Client: The target is a DUF1540 domain-containing protein from bacteria, and its sequence is: MIIATDMPEVSSCAATECAYNTDSSCHARAITVGDGEHPDCDTFFSNSHHTSRQRNAGVGACKVTGCSHNIDFECSADKIELGYSGDTVNCLTYAH
The starting design is a 92-residue minibinder: LKFSEKEGKRIVKAIITKYLPKDEAVEVTTVFYHGDNVLVEGNIYKKSDPLGGYENPHYIKGKINLKKKKIIKKSYLSDKKLIKDIIKALNQ

Folding the sequences together gives this model.
Amino acid sequence: MIIATDMPEVSSCAATECAYNTDSSCHARAITVGDGEHPDCDTFFSNSHHTSRQRNAGVGACKVTGCSHNIDFECSADKIELGYSGDTVNCLTYAH
Amino acid sequence: LKFSEKEGKRIVKAIITKYLPKDEAVEVTTVFYHGDNVLVEGNIYKKSDPLGGYENPHYIKGKINLKKKKIIKKSYLSDKKLIKDIIKALNQ
């Protein structure tokens, strides 16, 4: 079964307080990366209620044009990891 | 005229909402101007499950050239009237 073949997978996320996180996995349909050139997860939403969605999220738009994986606002990596960098949930796969 | 991403999201949400069944809503995640293009992305979900717990939420993606008034790349953004409404609104 091919799932979200047009988007890279979010393989893990350390932000367990996110409504889309279950067991350190992101279950949004797709995430958006970037607040300007900063590689944060723009989809993060803290909530005590969490999604029951089972499929892993894809990476939608990436606004971080300085990332070497960014091709025309899409991520060329096979998968990404999310986690904290300071106070924000970031793409830890970011490379420059 | 270029809109801020916040204003662009609000505008596109209002337009897409007109084309949705009453039990669906859209969260527009991207309206981003780059050169002559604008990238539009969003998630469509059932109002009864706003966190998208069912297995088939739709993802919309469109890259629109504002000078040519054409969509260049799309996924699930196929309604021609919807596309024209978005182009008109974002190219004001």
């Amino acid at each position: 079964m091919i799932i979200a073949t047009d988007m890279p997978e979010v393989s893990s996320c350390a932000a367990t307080e996110c409504a889309y996180n279950t067991d350190s996995s992101c279950h949004a349909r797709a995430i958006t990366v970037g607040d300007g050139e900063h590689p944060d997860c723009d989809t993060f939403f803290s909530n005590s209620h969490h999604t029951s969605r089972q499929r892993n999220a894809g990476v939608g738009a990436c606004k971080v044009t300085g990332c070497s994986h960014n091709i025309d606002f899409e991520c060329s990596a096979d998968k990404i990891e999310l986690g904290y960098s300071g106070d924000t949930v970031n793409c830890l796969t970011y490379a420059h | 005229l270029k809109f801020s991403e916040k204003e662009g999201k609000r505008i596109v949400k209002a337009i897409i909402t007109k084309y949705l069944p009453k039990d669906e809503a859209v969260e527009v995640t991207t309206v981003f101007y780059h050169g002559d293009n604008v990238l539009v992305e969003g998630n469509i979900y059932k109002k009864s499950d706003p966190l998208g717990g069912y297995e088939n939420p739709h993802y919309i993606k469109g890259k629109i050239n504002l000078k040519k008034k054409k969509i260049i790349k799309k996924s699930y953004l196929s309604d021609k009237k919807l596309i024209k409404d978005i182009i008109k609104a974002l190219n004001q």
Where does the one sit on the other?

Consultant: On a patch of the target made of loops. It offers greasy and aromatic surface at Met7, Ala19, Tyr20 and Phe73, positive charge at Arg29 and Lys63, and negative charge at Asp42, Asp72 and Glu74. The binder covers it with helix 1, its strands and the loop around residues 51 to 57. All the structures and binding effects we discuss are model predictions, not experimental findings.

Client: The first candidate changes Glu5 to Ala and Glu41 to Arg. Binder Glu5, on helix 1, forms a salt bridge with target Lys63. Binder Glu41, on strand 2, packs against target Gly60 and Ala61 and hydrogen-bonds to Ala61's backbone. Is the pair affinity-enhancing, affinity-reducing or affinity-neutral?

Consultant: Affinity-reducing, and the predicted drop is large. The starting design remains the working design. The model finds no reliable pose for this candidate, so there are no new contacts to read. Losing the negative charge that faces Lys63 may contribute, but the two swaps can't be separated.

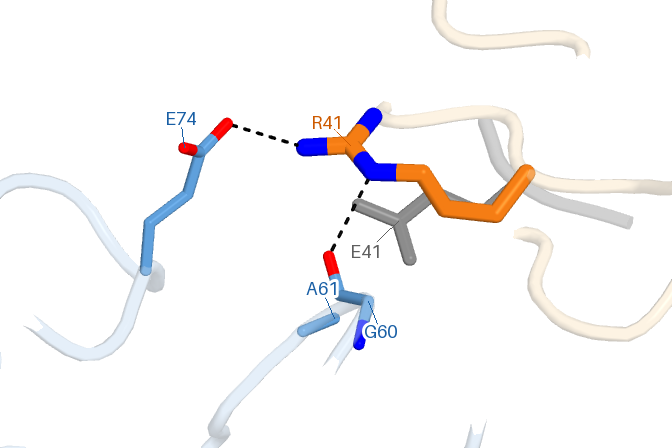
Glu41 to Arg in close-up, with the old side chain gray, the new one orange and target residues Gly60, Ala61 and Glu74 blue. Dashes in these pictures mark polar contacts in a single prediction; the text follows the consensus of the predictions, so the two can differ.

Client: Next, three swaps together: Leu39 to Ile, Glu55 to Asp and Lys73 to Arg. Leu39, on strand 2, packs on target Phe73. Binder Glu55, in the loop, pairs with target Arg55, and binder Lys73, on strand 4, pairs with target Glu74. Stronger or weaker?

Consultant: Weaker, by prediction, so the working design stands. All three swaps are conservative and both charges are kept, yet the pose is again unreliable. The contacts can't say which swap does the harm.

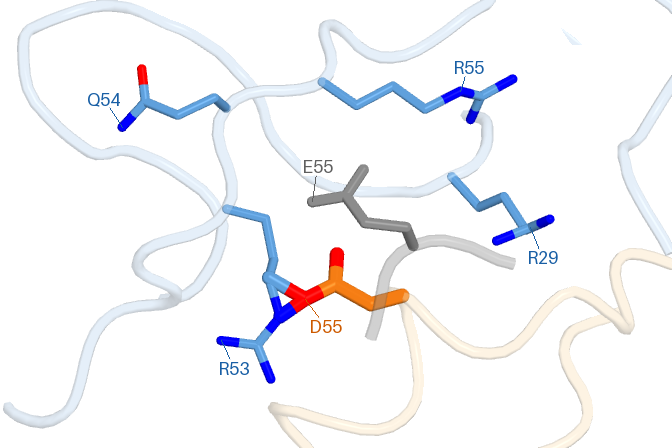
Glu55 to Asp in close-up, with target residues Arg29, Arg53, Gln54 and Arg55.

Client: What about Glu5 to Arg, Leu39 to Ile and Gly52 to Gln? Glu5 still pairs with target Lys63, Leu39 still packs on Phe73, and Gly52, in the loop, only grazes target Thr51 and Arg53. Does the candidate gain or lose affinity against the working design?

Consultant: It is predicted to lose affinity, and heavily. The working design is unchanged. No trustworthy pose emerges. Arg5 would put positive charge near the target's positive Lys63, a plausible part of the problem, though the other two swaps share the blame.

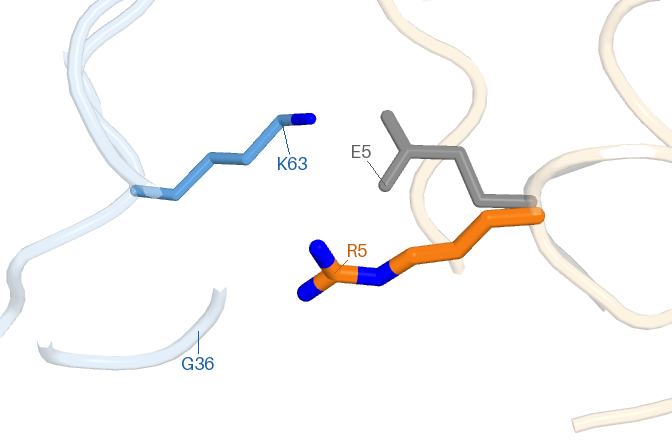
Glu5 to Arg, laid onto the earlier design's pose, with target residues Gly36 and Lys63.

Client: Now a single swap, Tyr54 to Leu. Tyr54 sits in the loop and has only slight contact with target Arg53. Gain, loss or neutral?

Consultant: A predicted gain, and this candidate becomes the working design. Leu54 packs on target Ala19, Tyr20 and Thr51, and its backbone hydrogen-bonds to Thr51. The pose shifts too: binder Glu55 now bonds to Thr51, while Glu41 gives up its contacts with Ala61. Probably a compact greasy side chain suits this partly greasy spot better than the larger tyrosine.

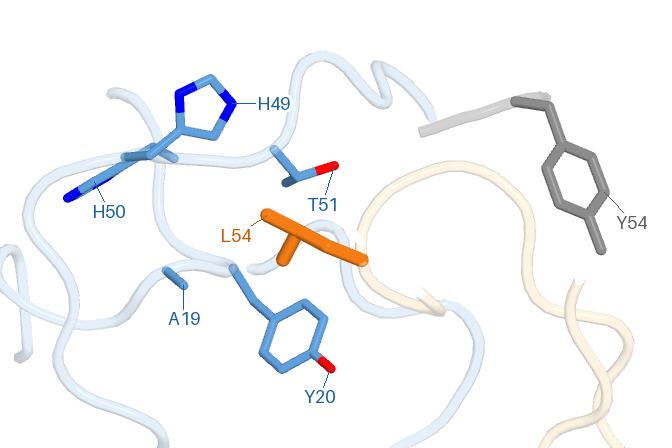
Tyr54 to Leu, with the old binder laid onto the new pose, and target residues Ala19, Tyr20, His49, His50 and Thr51.

Client: On that design, take Ile71 to Val. Ile71 is on strand 4 and makes no lasting contact with the target. Which category does it fall in: enhancing, reducing or neutral?

Consultant: Affinity-neutral, as predicted, and the working design is kept as it is. Val71 doesn't touch the target either. Both side chains are greasy and similar in size, so a small trim away from the interface plausibly changes little.

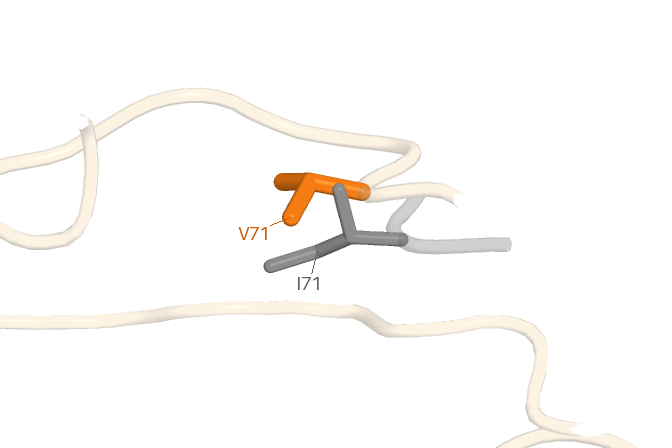
Ile71 to Val in close-up, with no target residue close enough to be drawn.

Client: Leu39 to His, on its own. In the working design Leu39 packs on target Ala61 and Phe73. Would you call the result stronger or weaker?

Consultant: Weaker, according to the model, so Leu39 stays. His39 holds on to Phe73 and reaches Asp72, but it loses Ala61. Nearby, binder Phe32 and Lys63 lose packing of their own. The likely reason is that a polar ring fits this greasy contact less well than leucine.

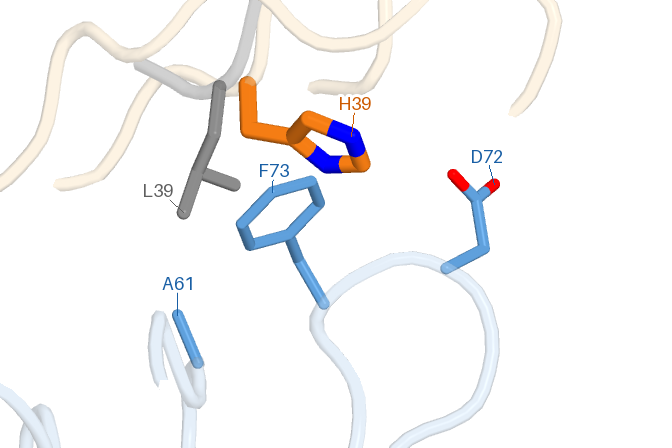
Leu39 to His in close-up, with target residues Ala61, Asp72 and Phe73.

Client: Then Glu41 to His, also alone. After the earlier shift in pose, Glu41 packs on target Thr32 and hydrogen-bonds to it. Does affinity go up, go down or hold?

Consultant: The prediction is a large loss of affinity, and Glu41 is retained. His41 turns to Gly60 and Ala61, bonding to Gly60's backbone, and Thr32 is let go. The pose moves, and Leu54 loses Ala19. Replacing an acid with a bulkier ring appears to cost the Thr32 contact, and the new bond doesn't make up for it.

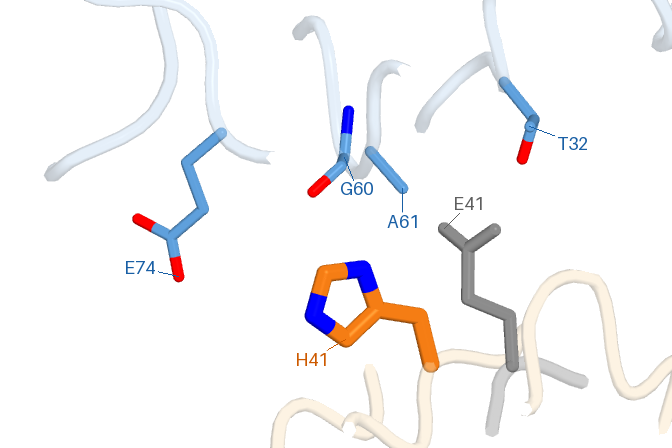
Glu41 to His in close-up, with target residues Thr32, Gly60, Ala61 and Glu74.

Client: A triple: Leu54 to Gln, Glu55 to Gln and Lys61 to Ile. Leu54 packs on target Ala19, Tyr20 and Thr51. Glu55 hydrogen-bonds to Thr51 and Ser52. Lys61, on strand 3, forms a salt bridge with target Glu74 and bonds to Gly60's backbone. Gain, loss or neutral?

Consultant: Loss, in the model's estimate, and none of the three is adopted. Gln54 and Gln55 have only slight contact with the target, and Ile61 has no steady contact at all. Isoleucine can't carry the charge that pairs with Glu74, which may matter, but the trio doesn't reveal each swap's share.

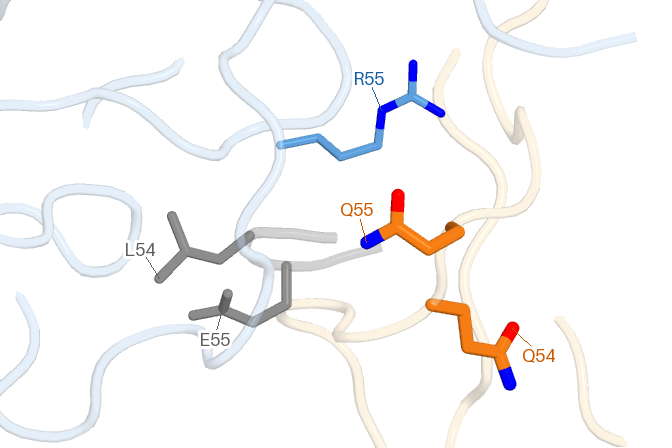
Leu54 to Gln and Glu55 to Gln, with the old binder laid onto the new pose, and target residue Arg55.

Client: Another triple: Phe32 to Gln, Tyr59 to Ile and Lys74 to Tyr. Phe32, on strand 1, packs on target Lys63 and Phe73. Tyr59, on strand 3, packs on Met7, Arg29 and Ala30. Lys74, on strand 4, is only marginally near Asp6. Enhancing, reducing or neutral?

Consultant: Affinity-reducing, with a large predicted effect, so the working design carries on. The model can't place this candidate with confidence. Two aromatic side chains leave the interface at once, which is a reasonable suspect, but the swaps aren't tested singly.

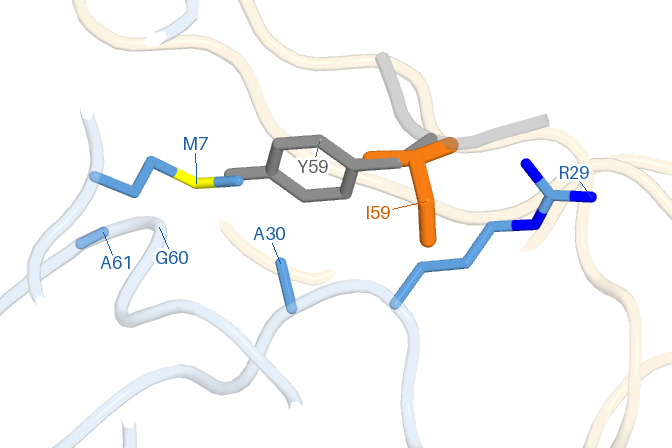
Tyr59 to Ile in close-up, with target residues Met7, Arg29, Ala30, Gly60 and Ala61.

Client: Leu39 to Ile, Glu41 to Lys and Lys74 to Pro. Leu39 packs on Ala61 and Phe73, Glu41 holds Thr32, and Lys74 is still marginal. Stronger or weaker?

Consultant: Much weaker, the model predicts, and the working design holds its place. There is no dependable pose to inspect. Proline often disrupts a strand, and Lys41 reverses a charge, so either could be at fault.

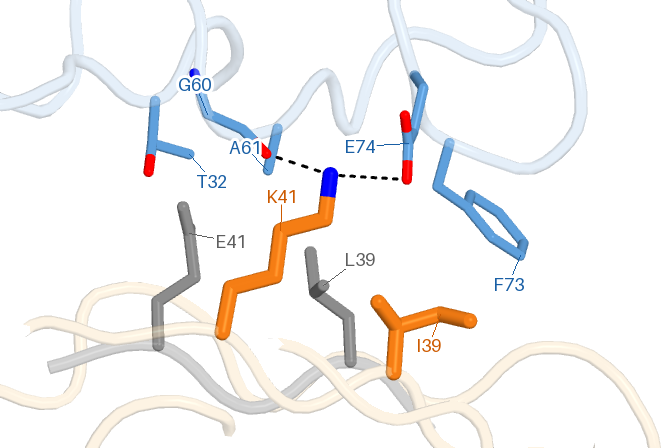
Glu41 to Lys and Leu39 to Ile in close-up, with target residues Thr32, Gly60, Ala61, Phe73 and Glu74.

Client: Asn37 to Phe, Glu41 to Arg and Glu55 to Lys. Asn37, on strand 2, lightly touches target Asp72 and Phe73. Glu41 bonds to Thr32, and Glu55 bonds to Thr51 and Ser52. Does this gain or lose affinity?

Consultant: It loses affinity, by prediction, and the working design stays put. Arg41 does find a salt bridge with target Glu74 and a bond to Gly60's backbone. Against that, Phe37 and Lys55 make no steady contact, and the pose shifts. One new charge pair apparently doesn't repay what the group loses.

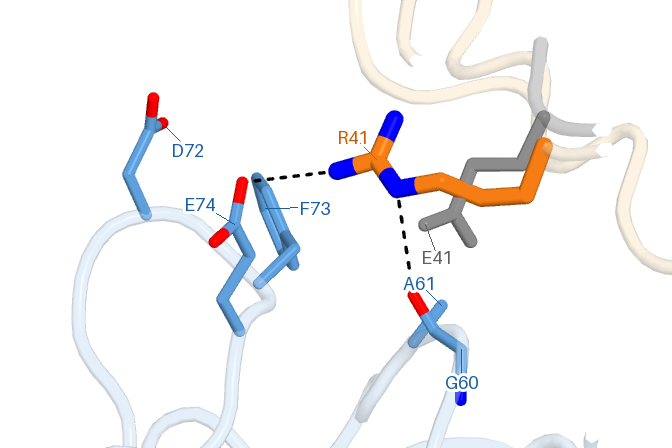
Glu41 to Arg, with the old binder laid onto the new pose, and target residues Gly60, Ala61, Asp72, Phe73 and Glu74.

Client: Leu54 to Gln again, this time alone. Leu54 still packs on Ala19, Tyr20 and Thr51. Gain, loss or neutral?

Consultant: Loss, as modelled, and Leu54 remains. Gln54 has no steady target contact, and the shifted pose also costs Glu55 its contacts with Thr51. With nothing else changed, the drop belongs to this swap. A polar amide seems a poor substitute for a greasy side chain here.

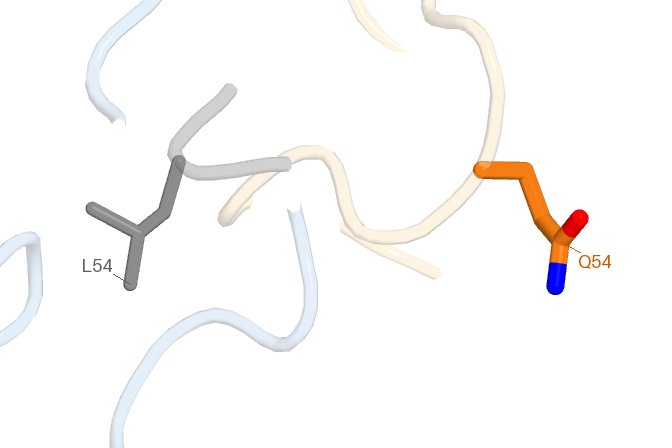
Leu54 to Gln, with the old binder laid onto the new pose and no target residue close enough to be drawn.

Client: Thr30 to Val, Glu41 to Met and Tyr76 to Leu. Thr30, on strand 1, packs on target Lys63. Glu41 bonds to Thr32. Tyr76, in a loop, has no steady contact. How would you categorise the trio?

Consultant: Affinity-reducing, and strongly so in the prediction. The working design is untouched. Val30 drops Lys63 and only skims Thr32 and Ala61, while Met41 packs on Gly60 and Ala61 instead of bonding to Thr32. Greasy side chains can't replace polar contacts, which may explain part of the loss.

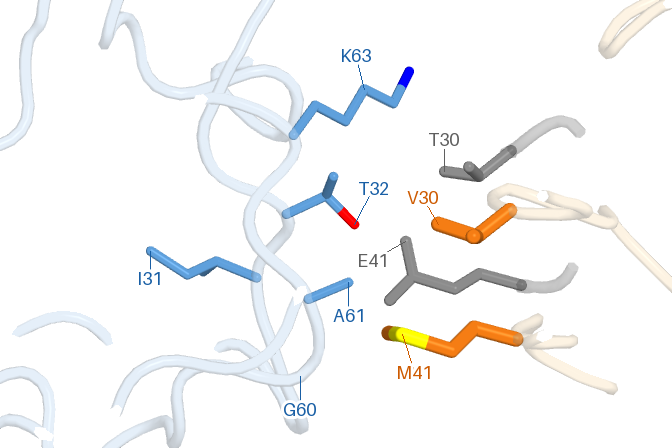
Glu41 to Met and Thr30 to Val in close-up, with target residues Ile31, Thr32, Gly60, Ala61 and Lys63.

Client: His34 to Lys with Glu41 to Asp. His34, on strand 1, packs on target Thr65 and Phe73, and Glu41 both packs on Thr32 and bonds to it. Stronger or weaker?

Consultant: Weaker, the model expects, so neither swap is taken up. Lys34 packs on the same two residues, and Asp41 keeps the Thr32 bond but not the packing. So little changes that the contacts don't really explain the result.

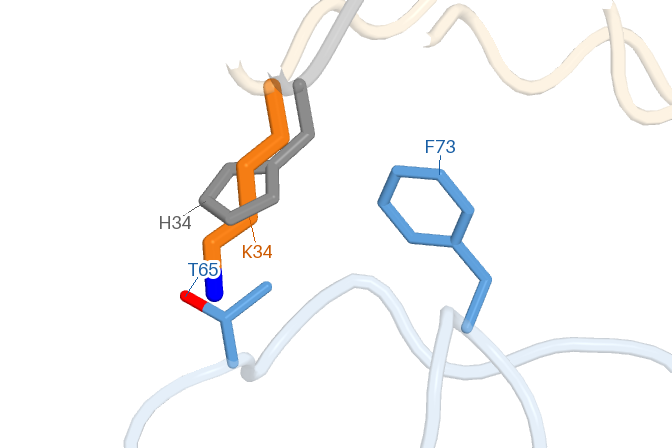
His34 to Lys in close-up, with target residues Thr65 and Phe73.

Client: His34 to Lys returns, now with Lys63 to Thr and Tyr76 to Gln. Binder Lys63, on strand 3, forms salt bridges with target Asp72 and Glu74 and packs on Phe73. Tyr76 is still out of contact. Gain or loss of affinity?

Consultant: A predicted gain, and all three swaps enter the working design. Lys34 adds a hydrogen bond to Thr65. Thr63 keeps Phe73 but gives up both salt bridges, and Gln76 touches nothing steadily. The new bond may help, but the contacts don't show why the lost charge pairs cost so little.

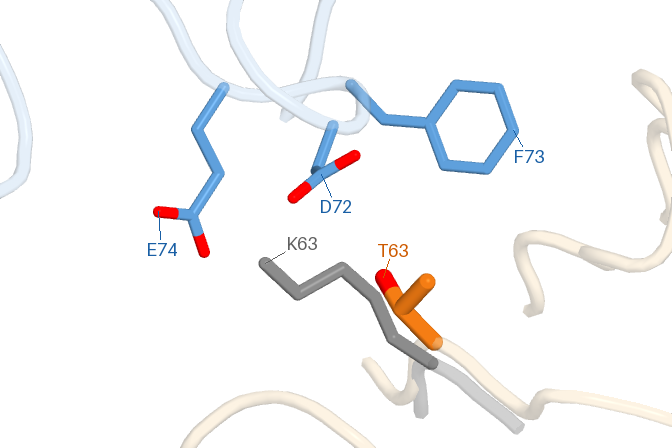
Binder Lys63 to Thr in close-up, with target residues Asp72, Phe73 and Glu74.

Client: Finally, Thr30 to Ser with Glu41 to Asp. Thr30 packs on target Lys63, while Glu41 bonds to Thr32 and packs on Thr32 and Ala61. Gain, loss or neutral?

Consultant: Gain, by prediction, and both swaps are carried forward. Ser30 packs on Lys63 and now hydrogen-bonds to it, and Asp41 keeps its bond to Thr32. Some contacts with Arg29 and Ser52 disappear. A small polar side chain seems to suit the spot beside Lys63, though the two swaps can't be credited separately.

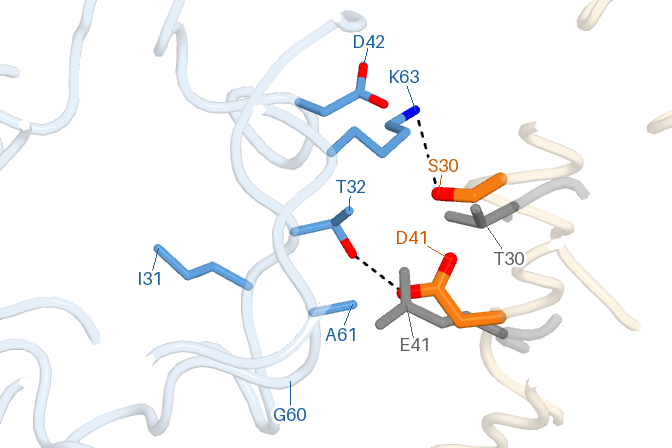
Glu41 to Asp and Thr30 to Ser in close-up, with target residues Ile31, Thr32, Asp42, Gly60, Ala61 and Lys63.

Client: So which design ends up best?

Consultant: This last one, predicted to bind far better than the start. It carries Ser30, Lys34, Asp41, Leu54, Thr63 and Gln76: LKFSEKEGKRIVKAIITKYLPKDEAVEVTSVFYKGDNVLVDGNIYKKSDPLGGLENPHYIKGTINLKKKKIIKKSQLSDKKLIKDIIKALNQ

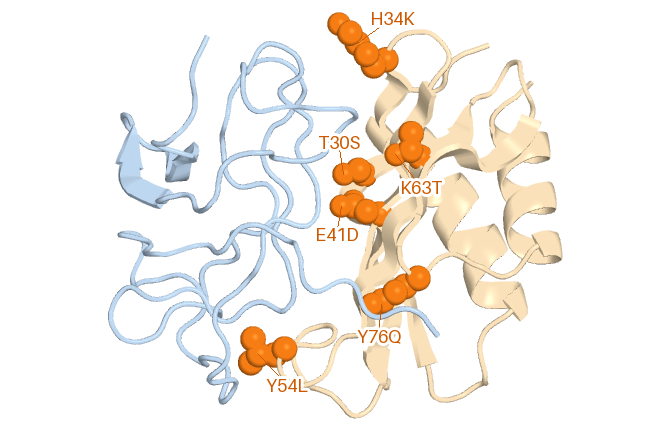
The whole final complex, with the target pale blue, the binder pale orange and the side chains that differ from the start shown as orange spheres.

Client: What does this target want from a binder?

Consultant: The clearest lesson is at position 54. The predictions favor leucine against Ala19, Tyr20 and Thr51, over both tyrosine and glutamine. At 39 they favor leucine on Ala61 and Phe73. Histidine alone is worse there, and isoleucine appears only in losing groups.

Position 41 favors an acid that bonds to Thr32. Histidine alone is much worse, and arginine, lysine and methionine all sit in losing groups. Aspartate appears in one loss and one gain, so it depends on its partners.

Other lessons are more tentative, because the swaps came in groups. Keep Phe32 and Tyr59 aromatic, Glu5 acidic near Lys63, Glu55 intact beside Thr51 and Ser52, and Lys61 paired with Glu74. Serine at 30 looks promising and valine doesn't. Lysine at 34 and threonine at 63 work together in the final design, but neither is proven alone. Avoid polar side chains in the greasy contacts at 39 and 54, and don't count on a new salt bridge to rescue a disturbed pose.